Researcher: The target is a polysaccharide biosynthesis domain-containing protein from Caenorhabditis, possibly just one domain of it. The site is a largely helical surface with a loop alongside, and the binder is a 78-residue minibinder.

Target sequence: MTRRRRDQFHQQKLNQQKNAIRDFANASEDIVNAGNHAKTYLRIITSGDPTAFPLHKEQTQMVAAFKKAFPNQNIEVITKEELEAMAESPKFAEFKDKFKDMVPEYKRATFVRLRADEAYGTRNSIVVPRLLFMGIEMRRNTEGVNMRLQAQIIANNATVRQE

Starting binder: MSYEEFRRIQSEIKRRILEEERPKTFREFDRVLDRIIEELERRAPDLAKKGITLDDLMELRDNAYSVWRDVYYRRRRR

Folding the sequences together gives this model.
């Protein structure tokens, strides 16, 4: 048992090294794409009715499943540790298996805001898989959080940008 | 149907970027794409009725960026 766990740990470490090399080759593109995505998403949720577009045509069933997976999760303020735990959890793995075919880019690196009342920024952004971003933001939109906090997001964005 | 509308918008964006406005720098490209997204946002009631989603708008932006960036870097190769 102990030797099997060491062998599995060693193999995981080797796989992490291979993934890190490949990820380095793509890292700047992925971060630029994530930044562009965040810029566009922020514009959409602050320029009118954030619910004018559903995030996905199956939003209703996706939100229901996400709430079932994480029923006690506060989506107005989420810590980095909570996001990392969600992303690595069996509940999120089940959520991914159910919806990955409906979201072609479900693994793509995507910025999520930790606090819903702030814009993206150094202290309020973390990279997650696209599908986790969608679960969180579909809740924020369908529960009216983004609409209610829109003025605060706009005001925060103006102070962070430093033109 | 929504797939058909998505492809029409995608083609319109590509033509506007690559053939009409032809931005030459990342800053110019960002300005052009921001205007295009703003125009799509104004059409939101109609586009949403045709099945266009926020994820579709994000994918349209990602695709346009990738296409333009590939052209931009190819011009700078020797």
């Amino acid at each position: 048992m102990t030797r099997r766990r060491r062998d599995q740990f060693h193999q995981q470490k080797l796989n992490q090294q291979k993934n890190a090399i490949r990820d380095f080759a793509n890292a700047s593109e992925d971060i630029v794409n994530a930044g562009n995505h965040a810029k566009t998403y922020l514009r959409i949720i602050t320029s009118g009715d954030p619910t004018a577009f559903p995030l996905h045509k199956e939003q209703t069933q996706m939100v229901a499943a996400f709430k079932k997976a994480f029923p006690n999760q506060n989506i107005e303020v989420i810590t980095k540790e909570e996001l990392e735990a969600m992303a690595e959890s069996p509940k999120f793995a089940e959520f991914k298996d159910k919806f990955k075919d409906m979201v072609p880019e479900y693994k793509r690196a995507t910025f999520v805001r930790l606090r819903a009342d702030e814009a993206y920024g150094t202290r309020n952004s973390i990279v997650v898989p696209r599908l986790l971003f969608m679960g969180i933001e579909m809740r924020r939109n369908t529960e009216g959080v983004n609409m209610r906090l829109q003025a605060q997001i706009i005001a925060n964005n103006a102070t962070v940008r430093q033109e | 149907m929504s797939y058909e509308e998505f492809r029409r918008i995608q083609s319109e964006i590509k033509r506007r970027i690559l053939e009409e406005e032809r931005p030459k720098t990342f800053r110019e490209f960002d300005r052009v794409l921001d205007r295009i997204i703003e125009e799509l946002e104004r059409r939101a009631p109609d586009l949403a009725k045709k099945g266009i989603t926020l994820d579709d708008l994000m994918e349209l932006r990602d695709n346009a960026y990738s296409v333009w960036r590939d052209v931009y870097y190819r011009r700078r190769r020797r």

Modeller: Every structure and outcome here is a computed prediction, untested by experiment. The starting binder is modelled with its second and third helices, and the loop joining them, against the target.

Researcher: The first step is D34W/A44K/T53Y/R69N. Binder Asp34 forms salt bridges with target Lys39 and Arg43, Ala44 touches target Phe53, Thr53 rests on target Pro54, His56 and Lys57, and Arg69 pairs with target Glu29. Does this version improve on the starting binder?

Modeller: No, predicted binding declines, and the variant has no reliable placement. Lost salt bridges or crowding by larger side chains could be responsible, but the edits cannot be separated.

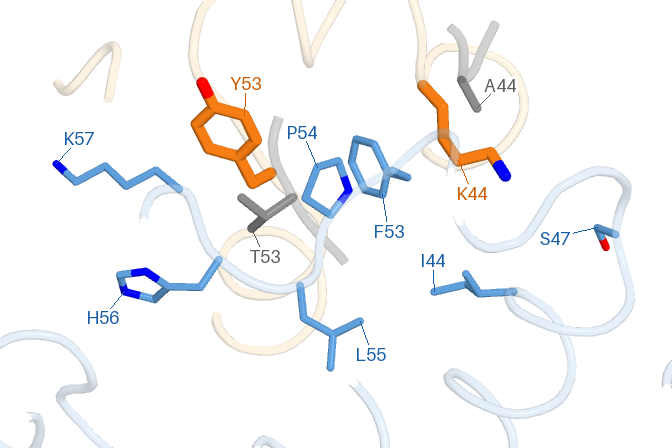
Binder edits T53Y/A44K near target Phe53, Pro54 and His56, with old side chains gray, new ones orange and target residues blue. Dashes in these pictures mark polar contacts in a single prediction; the description keeps to bonds found in a majority of the models.

Researcher: Is D34A/L54V something I'd regret ordering? Binder Asp34 has those salt bridges, while Leu54 sits against target Tyr41, Ile44, Phe53 and Leu55, with a backbone hydrogen bond to target Pro54.

Modeller: Not really; predicted binding is about unchanged, so the starting design stays. Ala34 makes no lasting contact, while Val54 keeps the hydrophobic neighbours and the backbone bond. The Asp34 salt bridges seem dispensable here, unless valine offsets their loss.

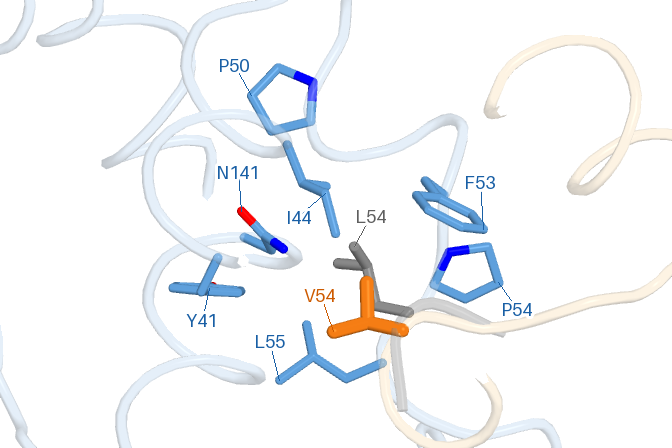
Binder edit L54V among target Tyr41, Ile44, Phe53 and Leu55.

Researcher: Take T53S/Y65H. Binder Thr53, in the loop, touches target Pro54, His56 and Lys57, and Tyr65, on the third helix, lies against target Val32. Can this variant out-bind the running best?

Modeller: Yes, in the prediction it can, and it becomes the running best. Ser53 touches only target His56, His65 meets target Asn33, and binder Phe26 picks up target Val32. These contacts don't clearly explain the gain, and neither edit can take sole credit.

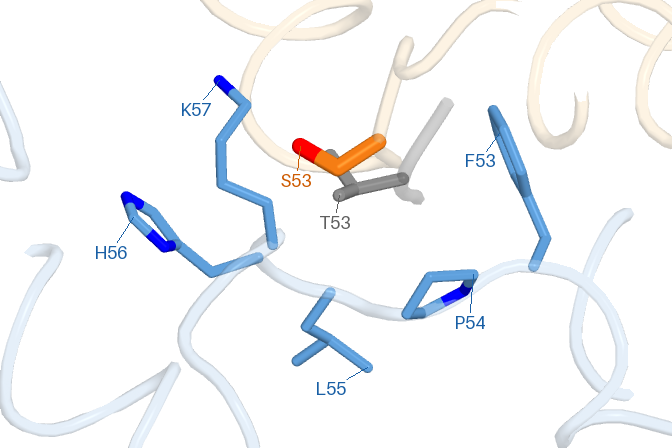
Binder edit T53S beside target Pro54, His56 and Lys57.

Researcher: On the second helix, binder Glu38 pairs with target Arg43. On the third, Arg69 pairs with target Glu29 but sits near the like charge of target Arg108. Weaker or stronger with E38N/R69K?

Modeller: Neither, as modelled, so the edits are left behind. Asn38 hydrogen-bonds to target Arg43 and Lys69 keeps the salt bridge to target Glu29. Each probably offers an adequate polar substitute.

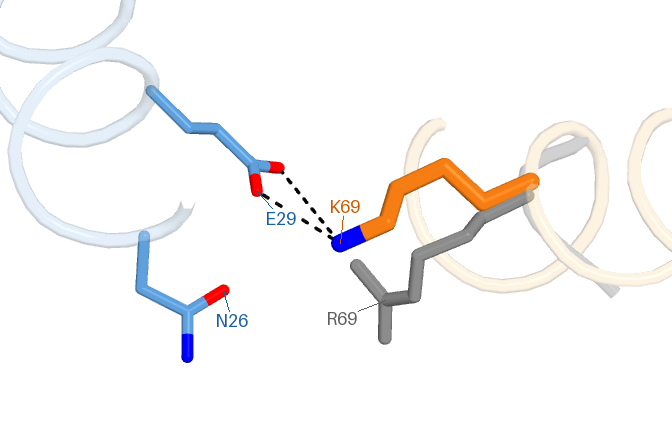
Binder edit R69K near target Asn26 and Glu29, with the old binder overlaid on the new pose.

Researcher: What does E38R/D55N do to the strength of the complex? Binder Glu38 has its Arg43 pairing, and Asp55 touches target His56 and Met134 while bonding backbone to backbone with target Leu55.

Modeller: Nothing notable is predicted, and the running best stands. Arg38 lies against target Arg43 despite their like charges. Asn55 keeps the backbone bond and adds a hydrogen bond to target Glu105. Either the effects cancel or charge at binder position 38 matters little.

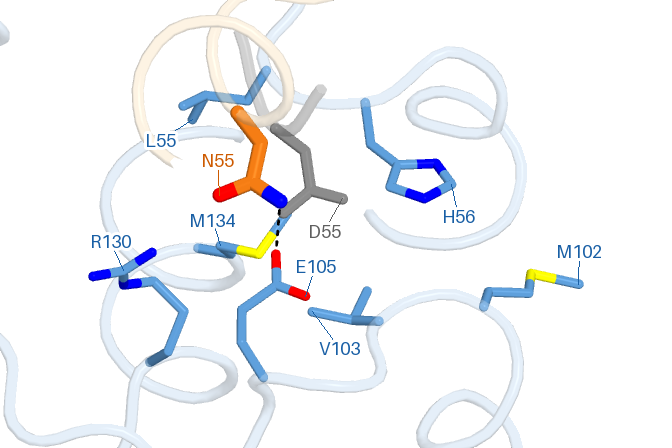
Binder edit D55N near target Leu55, Glu105 and Met134.

Researcher: Binder Ser53 rests against target His56. Would S53I outcompete the running best?

Modeller: No, it is expected to lose by a wide margin, with no dependable pose. This lone edit shows that the position is sensitive. Serine and threonine can cap the start of a helix with their hydroxyl, so isoleucine may unsettle the turn into the third helix or crowd the target loop.

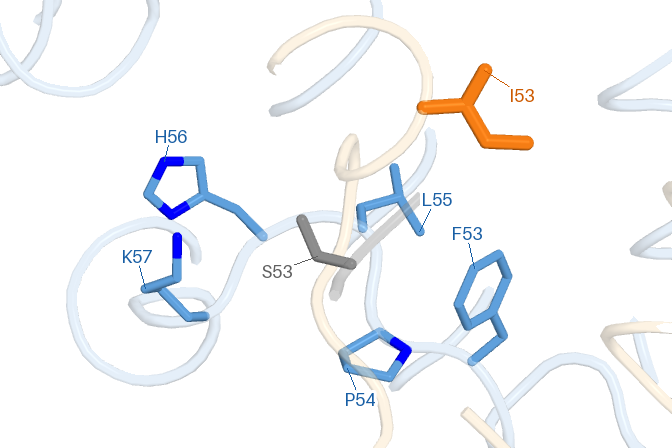
Binder edit S53I overlaid on the earlier pose, near target Pro54, His56 and Lys57.

Researcher: Consider E41V/G51W/D56W/D62E. Binder Glu41 touches target Thr40 and Ile44 and pairs with target Arg43. Asp62 hydrogen-bonds to target Asn33 and pairs with target Arg130. Gly51 and Asp56 have no stable contacts. Is binding improved over the running best?

Modeller: No, computed binding falls sharply, and the pose is uncertain. Valine cannot make the salt bridge, and tryptophan in place of a loop glycine may strain the turn, though any of these edits could contribute.

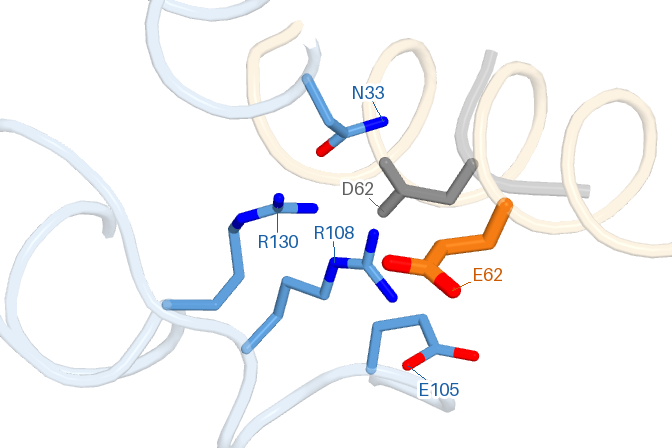
Binder edit D62E overlaid on the earlier pose, near target Asn33, Arg108 and Arg130.

Researcher: Would I regret ordering D30G/I37K/L54T/R76K? Binder Asp30 hydrogen-bonds to target Asn36, Ile37 grazes target Thr40, Leu54 occupies the hydrophobic patch around target Tyr41, and Arg76 has no regular partner.

Modeller: Probably; predicted binding gets much worse, without a trustworthy pose. Valine is tolerated at binder position 54 and threonine has a similar shape, so its polarity is one suspect. Glycine in the helix and a new charge at binder position 37 are others.

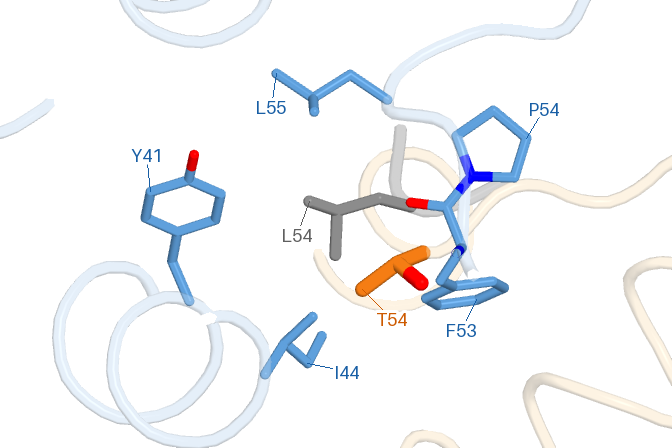
Binder edit L54T overlaid on the earlier pose, among target Tyr41, Ile44 and Phe53.

Researcher: Next is E41D/A44V/S53A/Y72H. Binder Glu41 reaches target Thr40, Arg43 and Ile44, Ala44 meets target Phe53, Ser53 meets target His56, and Tyr72 makes no consistent contact. Can it out-bind the running best?

Modeller: No, it falls far short in the prediction, and its placement is unreliable. Losing the hydroxyl at binder position 53 fits the capping idea, but a shorter acid or a bulkier neighbour for target Phe53 could also hurt.

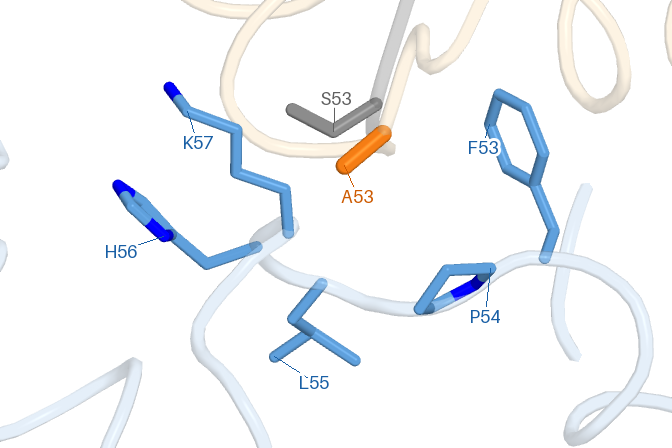
Binder edit S53A beside target Pro54, His56 and Lys57.

Researcher: Binder Ala44 touches target Phe53, while Asp56 has no lasting target contact. Weaker or stronger with A44D/D56G?

Modeller: Much weaker, as predicted, with no convincing pose. Aspartate would put a charge against an aromatic ring, and glycine may loosen the third helix. Every replacement of binder Ala44 so far comes in a losing variant, though never alone.

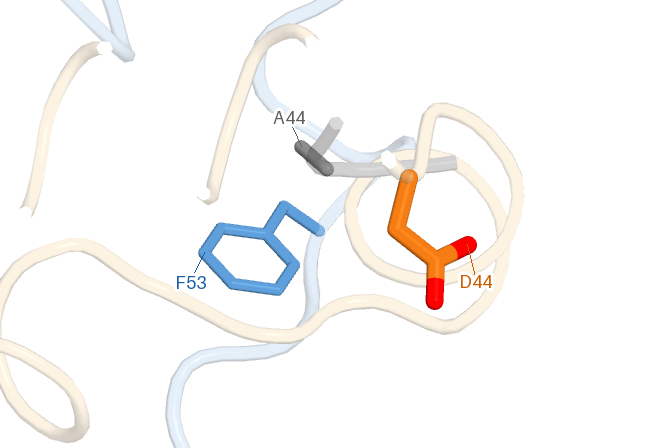
Binder edit A44D overlaid on the earlier pose, next to target Phe53.

Researcher: What does M58S/R61Y/H65S/R76W do to the complex? Binder Met58 lies against target His37, Thr40 and Tyr41. Arg61 touches target Asn36 and hydrogen-bonds to target Thr40, His65 touches target Asn33, and Arg76 has no steady partner.

Modeller: It is predicted to weaken it greatly, leaving the pose unresolved. Much of the third helix's contact face changes at once. Serine at binder position 58 might leave a hollow, but that edit isn't isolated.

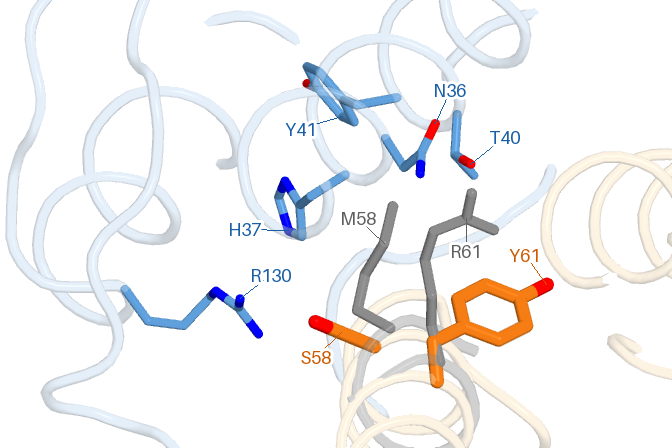
Binder edits R61Y/M58S overlaid on the earlier pose, near target Asn36, His37, Thr40 and Tyr41.

Researcher: Binder Arg69 forms its salt bridge with target Glu29, close to target Arg108. Would R69H outcompete the running best?

Modeller: Plausibly not; they look evenly matched in the prediction, so Arg69 stays. His69 only brushes target Glu29. That suggests the salt bridge adds little overall, perhaps because the nearby positive charge offsets it.

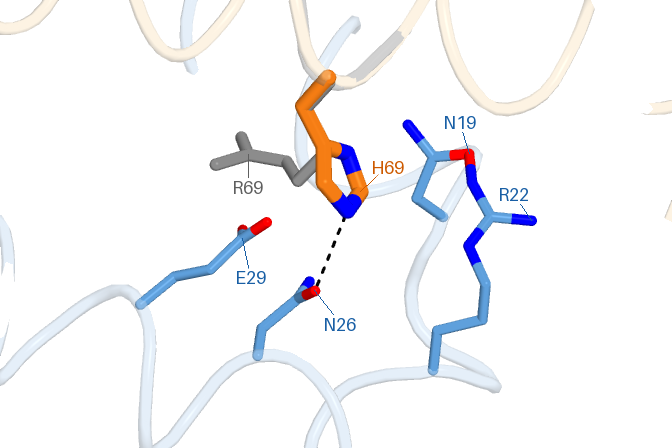
Binder edit R69H near target Asn26 and Glu29, with the old binder overlaid on the new pose.

Researcher: Now D56G/L57G/D62R/R76T. Binder Leu57 touches target Phe53, Asp62 engages target Asn33 and Arg130, and Asp56 and Arg76 lack stable contacts. Does this improve binding over the running best?

Modeller: No, modelled binding drops steeply, and no pose can be trusted. Adjacent glycines may destabilize the helix while stripping cover from target Phe53, and Arg62 would face the positive target Arg130. Their shares of the loss are unknown.

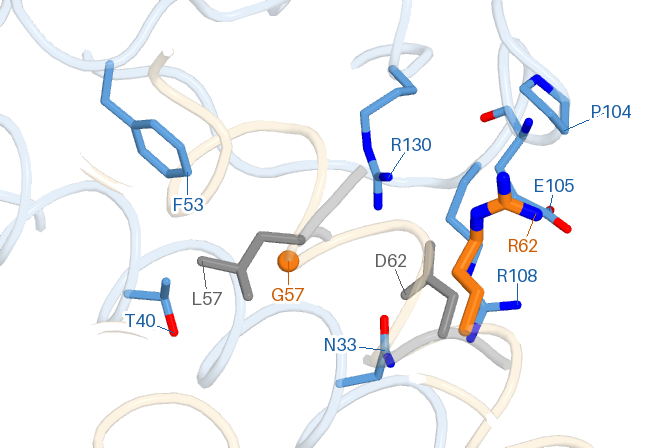
Binder edits D62R/L57G overlaid on the earlier pose, near target Phe53, Arg108 and Arg130.

Researcher: Binder Met58 sits against target His37, Thr40 and Tyr41. Is M58W an order I'd regret?

Modeller: No, it greatly improves predicted binding and becomes the running best. Trp58 keeps target His37 and Thr40, reaches target Thr110, Arg130 and Phe133, and hydrogen-bonds to the backbone of target His37. The broad indole ring probably fills space that methionine leaves open, while its NH supplies a hydrogen bond that methionine's side chain cannot donate. As the only edit, it earns the credit.

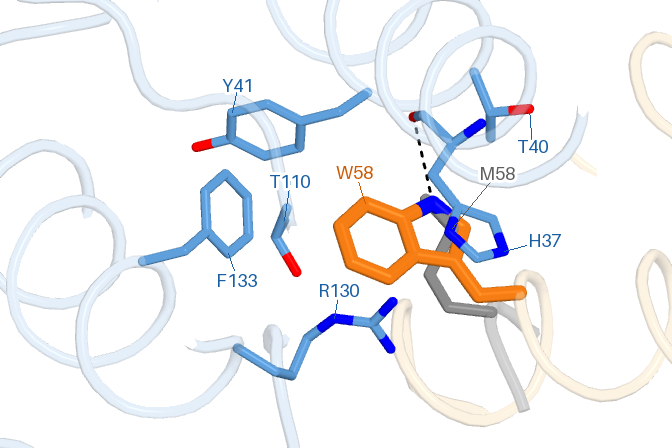
Binder edit M58W among target His37, Thr40, Thr110, Arg130 and Phe133.

Researcher: Can I36L/L54V/D55L/R61G out-bind the running best? Binder Ile36 has no regular target contact. Leu54 touches target Tyr41 and Leu55, Asp55 touches target His56 and Met134, and both make backbone bonds to the target loop. Arg61 contacts target Asn36 and Thr40, near the like charge of target Arg43.

Modeller: Yes, by the prediction it can, and all these edits carry forward. Val54 adds target Phe53, binder Leu55 meets target Val103 and Met134, and both backbone bonds survive. Leu36 and Gly61 have no steady contacts. Leucine may suit those hydrophobic neighbours better than aspartate, and removing Arg61 may relieve repulsion, but neither effect is isolated.

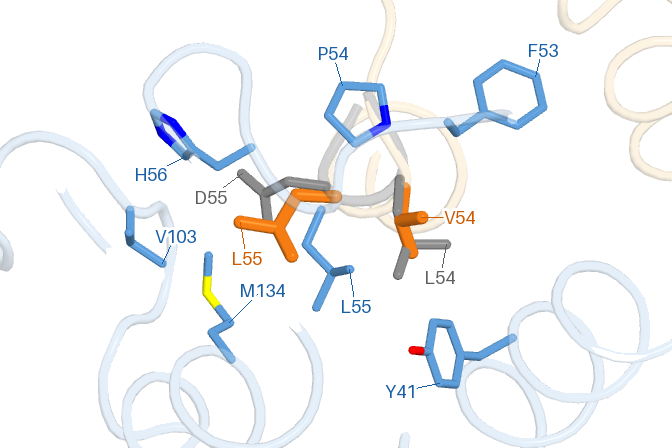
Binder edits L54V/D55L near target Tyr41, Phe53, Val103 and Met134.

Researcher: Binder Glu38 now simply rests on target Arg43, Ile52 touches target Phe53, His65 has no lasting contact, and Arg69 pairs with target Glu29. Weaker or stronger with E38M/I52L/H65Y/R69K?

Modeller: Stronger, as computed, making this the running best. Met38, Leu52 and Lys69 keep the same partners, while the restored Tyr65 lies against target Glu29 and Val32. Binder Phe26 also regains target Val32, and Asp30 pairs with target Lys39. The larger ring may help, but it shares this gain with the other edits, and its removal also accompanies an earlier gain.

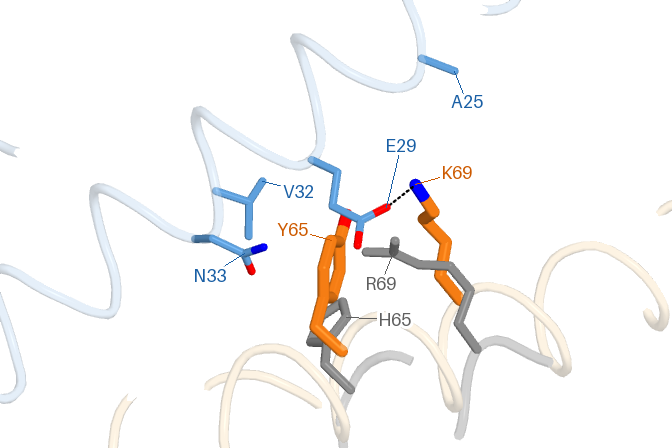
Binder edits H65Y/R69K near target Glu29, Val32 and Asn33.

Researcher: Neither binder Thr25, in a loop, nor Asn63, on the third helix, touches the target consistently. What does T25S/N63S do to the strength of the complex?

Modeller: Nothing notable is predicted, so the edits are not kept. Neither serine gains a steady contact, as might be expected of mild changes outside the interface.

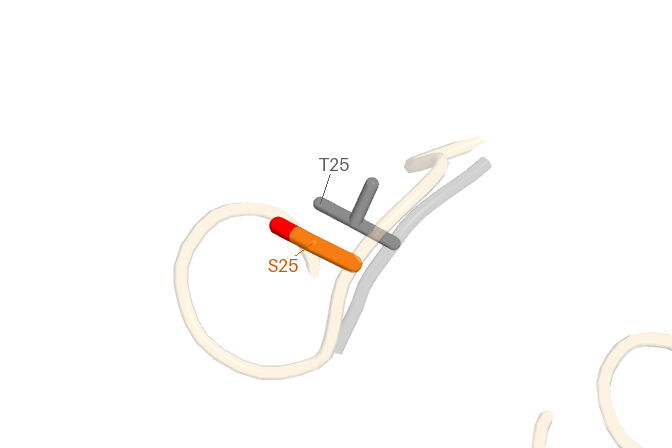
Binder edit T25S, with no target residue close enough to be drawn.

Researcher: Which design is best overall?

Modeller: The one completed by E38M/I52L/H65Y/R69K. It is predicted to bind far better than the start, with a confidently modelled interface. Its net edits are I36L/E38M/I52L/T53S/L54V/D55L/M58W/R61G/R69K.

Final binder: MSYEEFRRIQSEIKRRILEEERPKTFREFDRVLDRLIMELERRAPDLAKKGLSVLDLWELGDNAYSVWKDVYYRRRRR

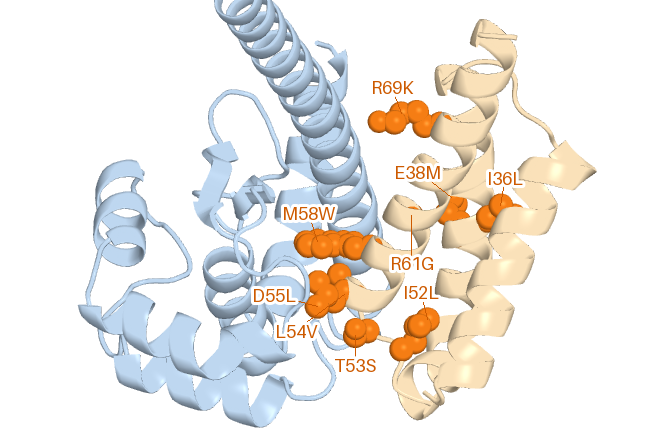
The final complex, with the target pale blue, the binder pale orange and side chains that differ from the start as orange spheres.

Researcher: What does this target want from a binder?

Modeller: Most clearly, the predictions favor tryptophan at binder position 58, spanning target His37, Thr40, Arg130 and Phe133. They also favor a small hydroxyl residue at binder position 53, followed by hydrophobic residues at 54 and 55 whose backbones bond to target Pro54 and Leu55. The best design surrounds target Phe53 with binder Ala44, Ala48, Leu52, Val54 and Leu57.

It also keeps binder Glu41 by target Arg43, Asp62 by target Asn33 and His37, and Tyr65 by target Val32, though their individual worth is unproven. Binder positions 38 and 69 appear to accept varied side chains.

The predictions argue most directly against isoleucine at binder position 53. With less certainty, since these edits come in groups, they discourage charge or bulk at binder position 44, polar residues at 54, a small residue at 58, a positive charge at 62, and glycine at 56 or 57.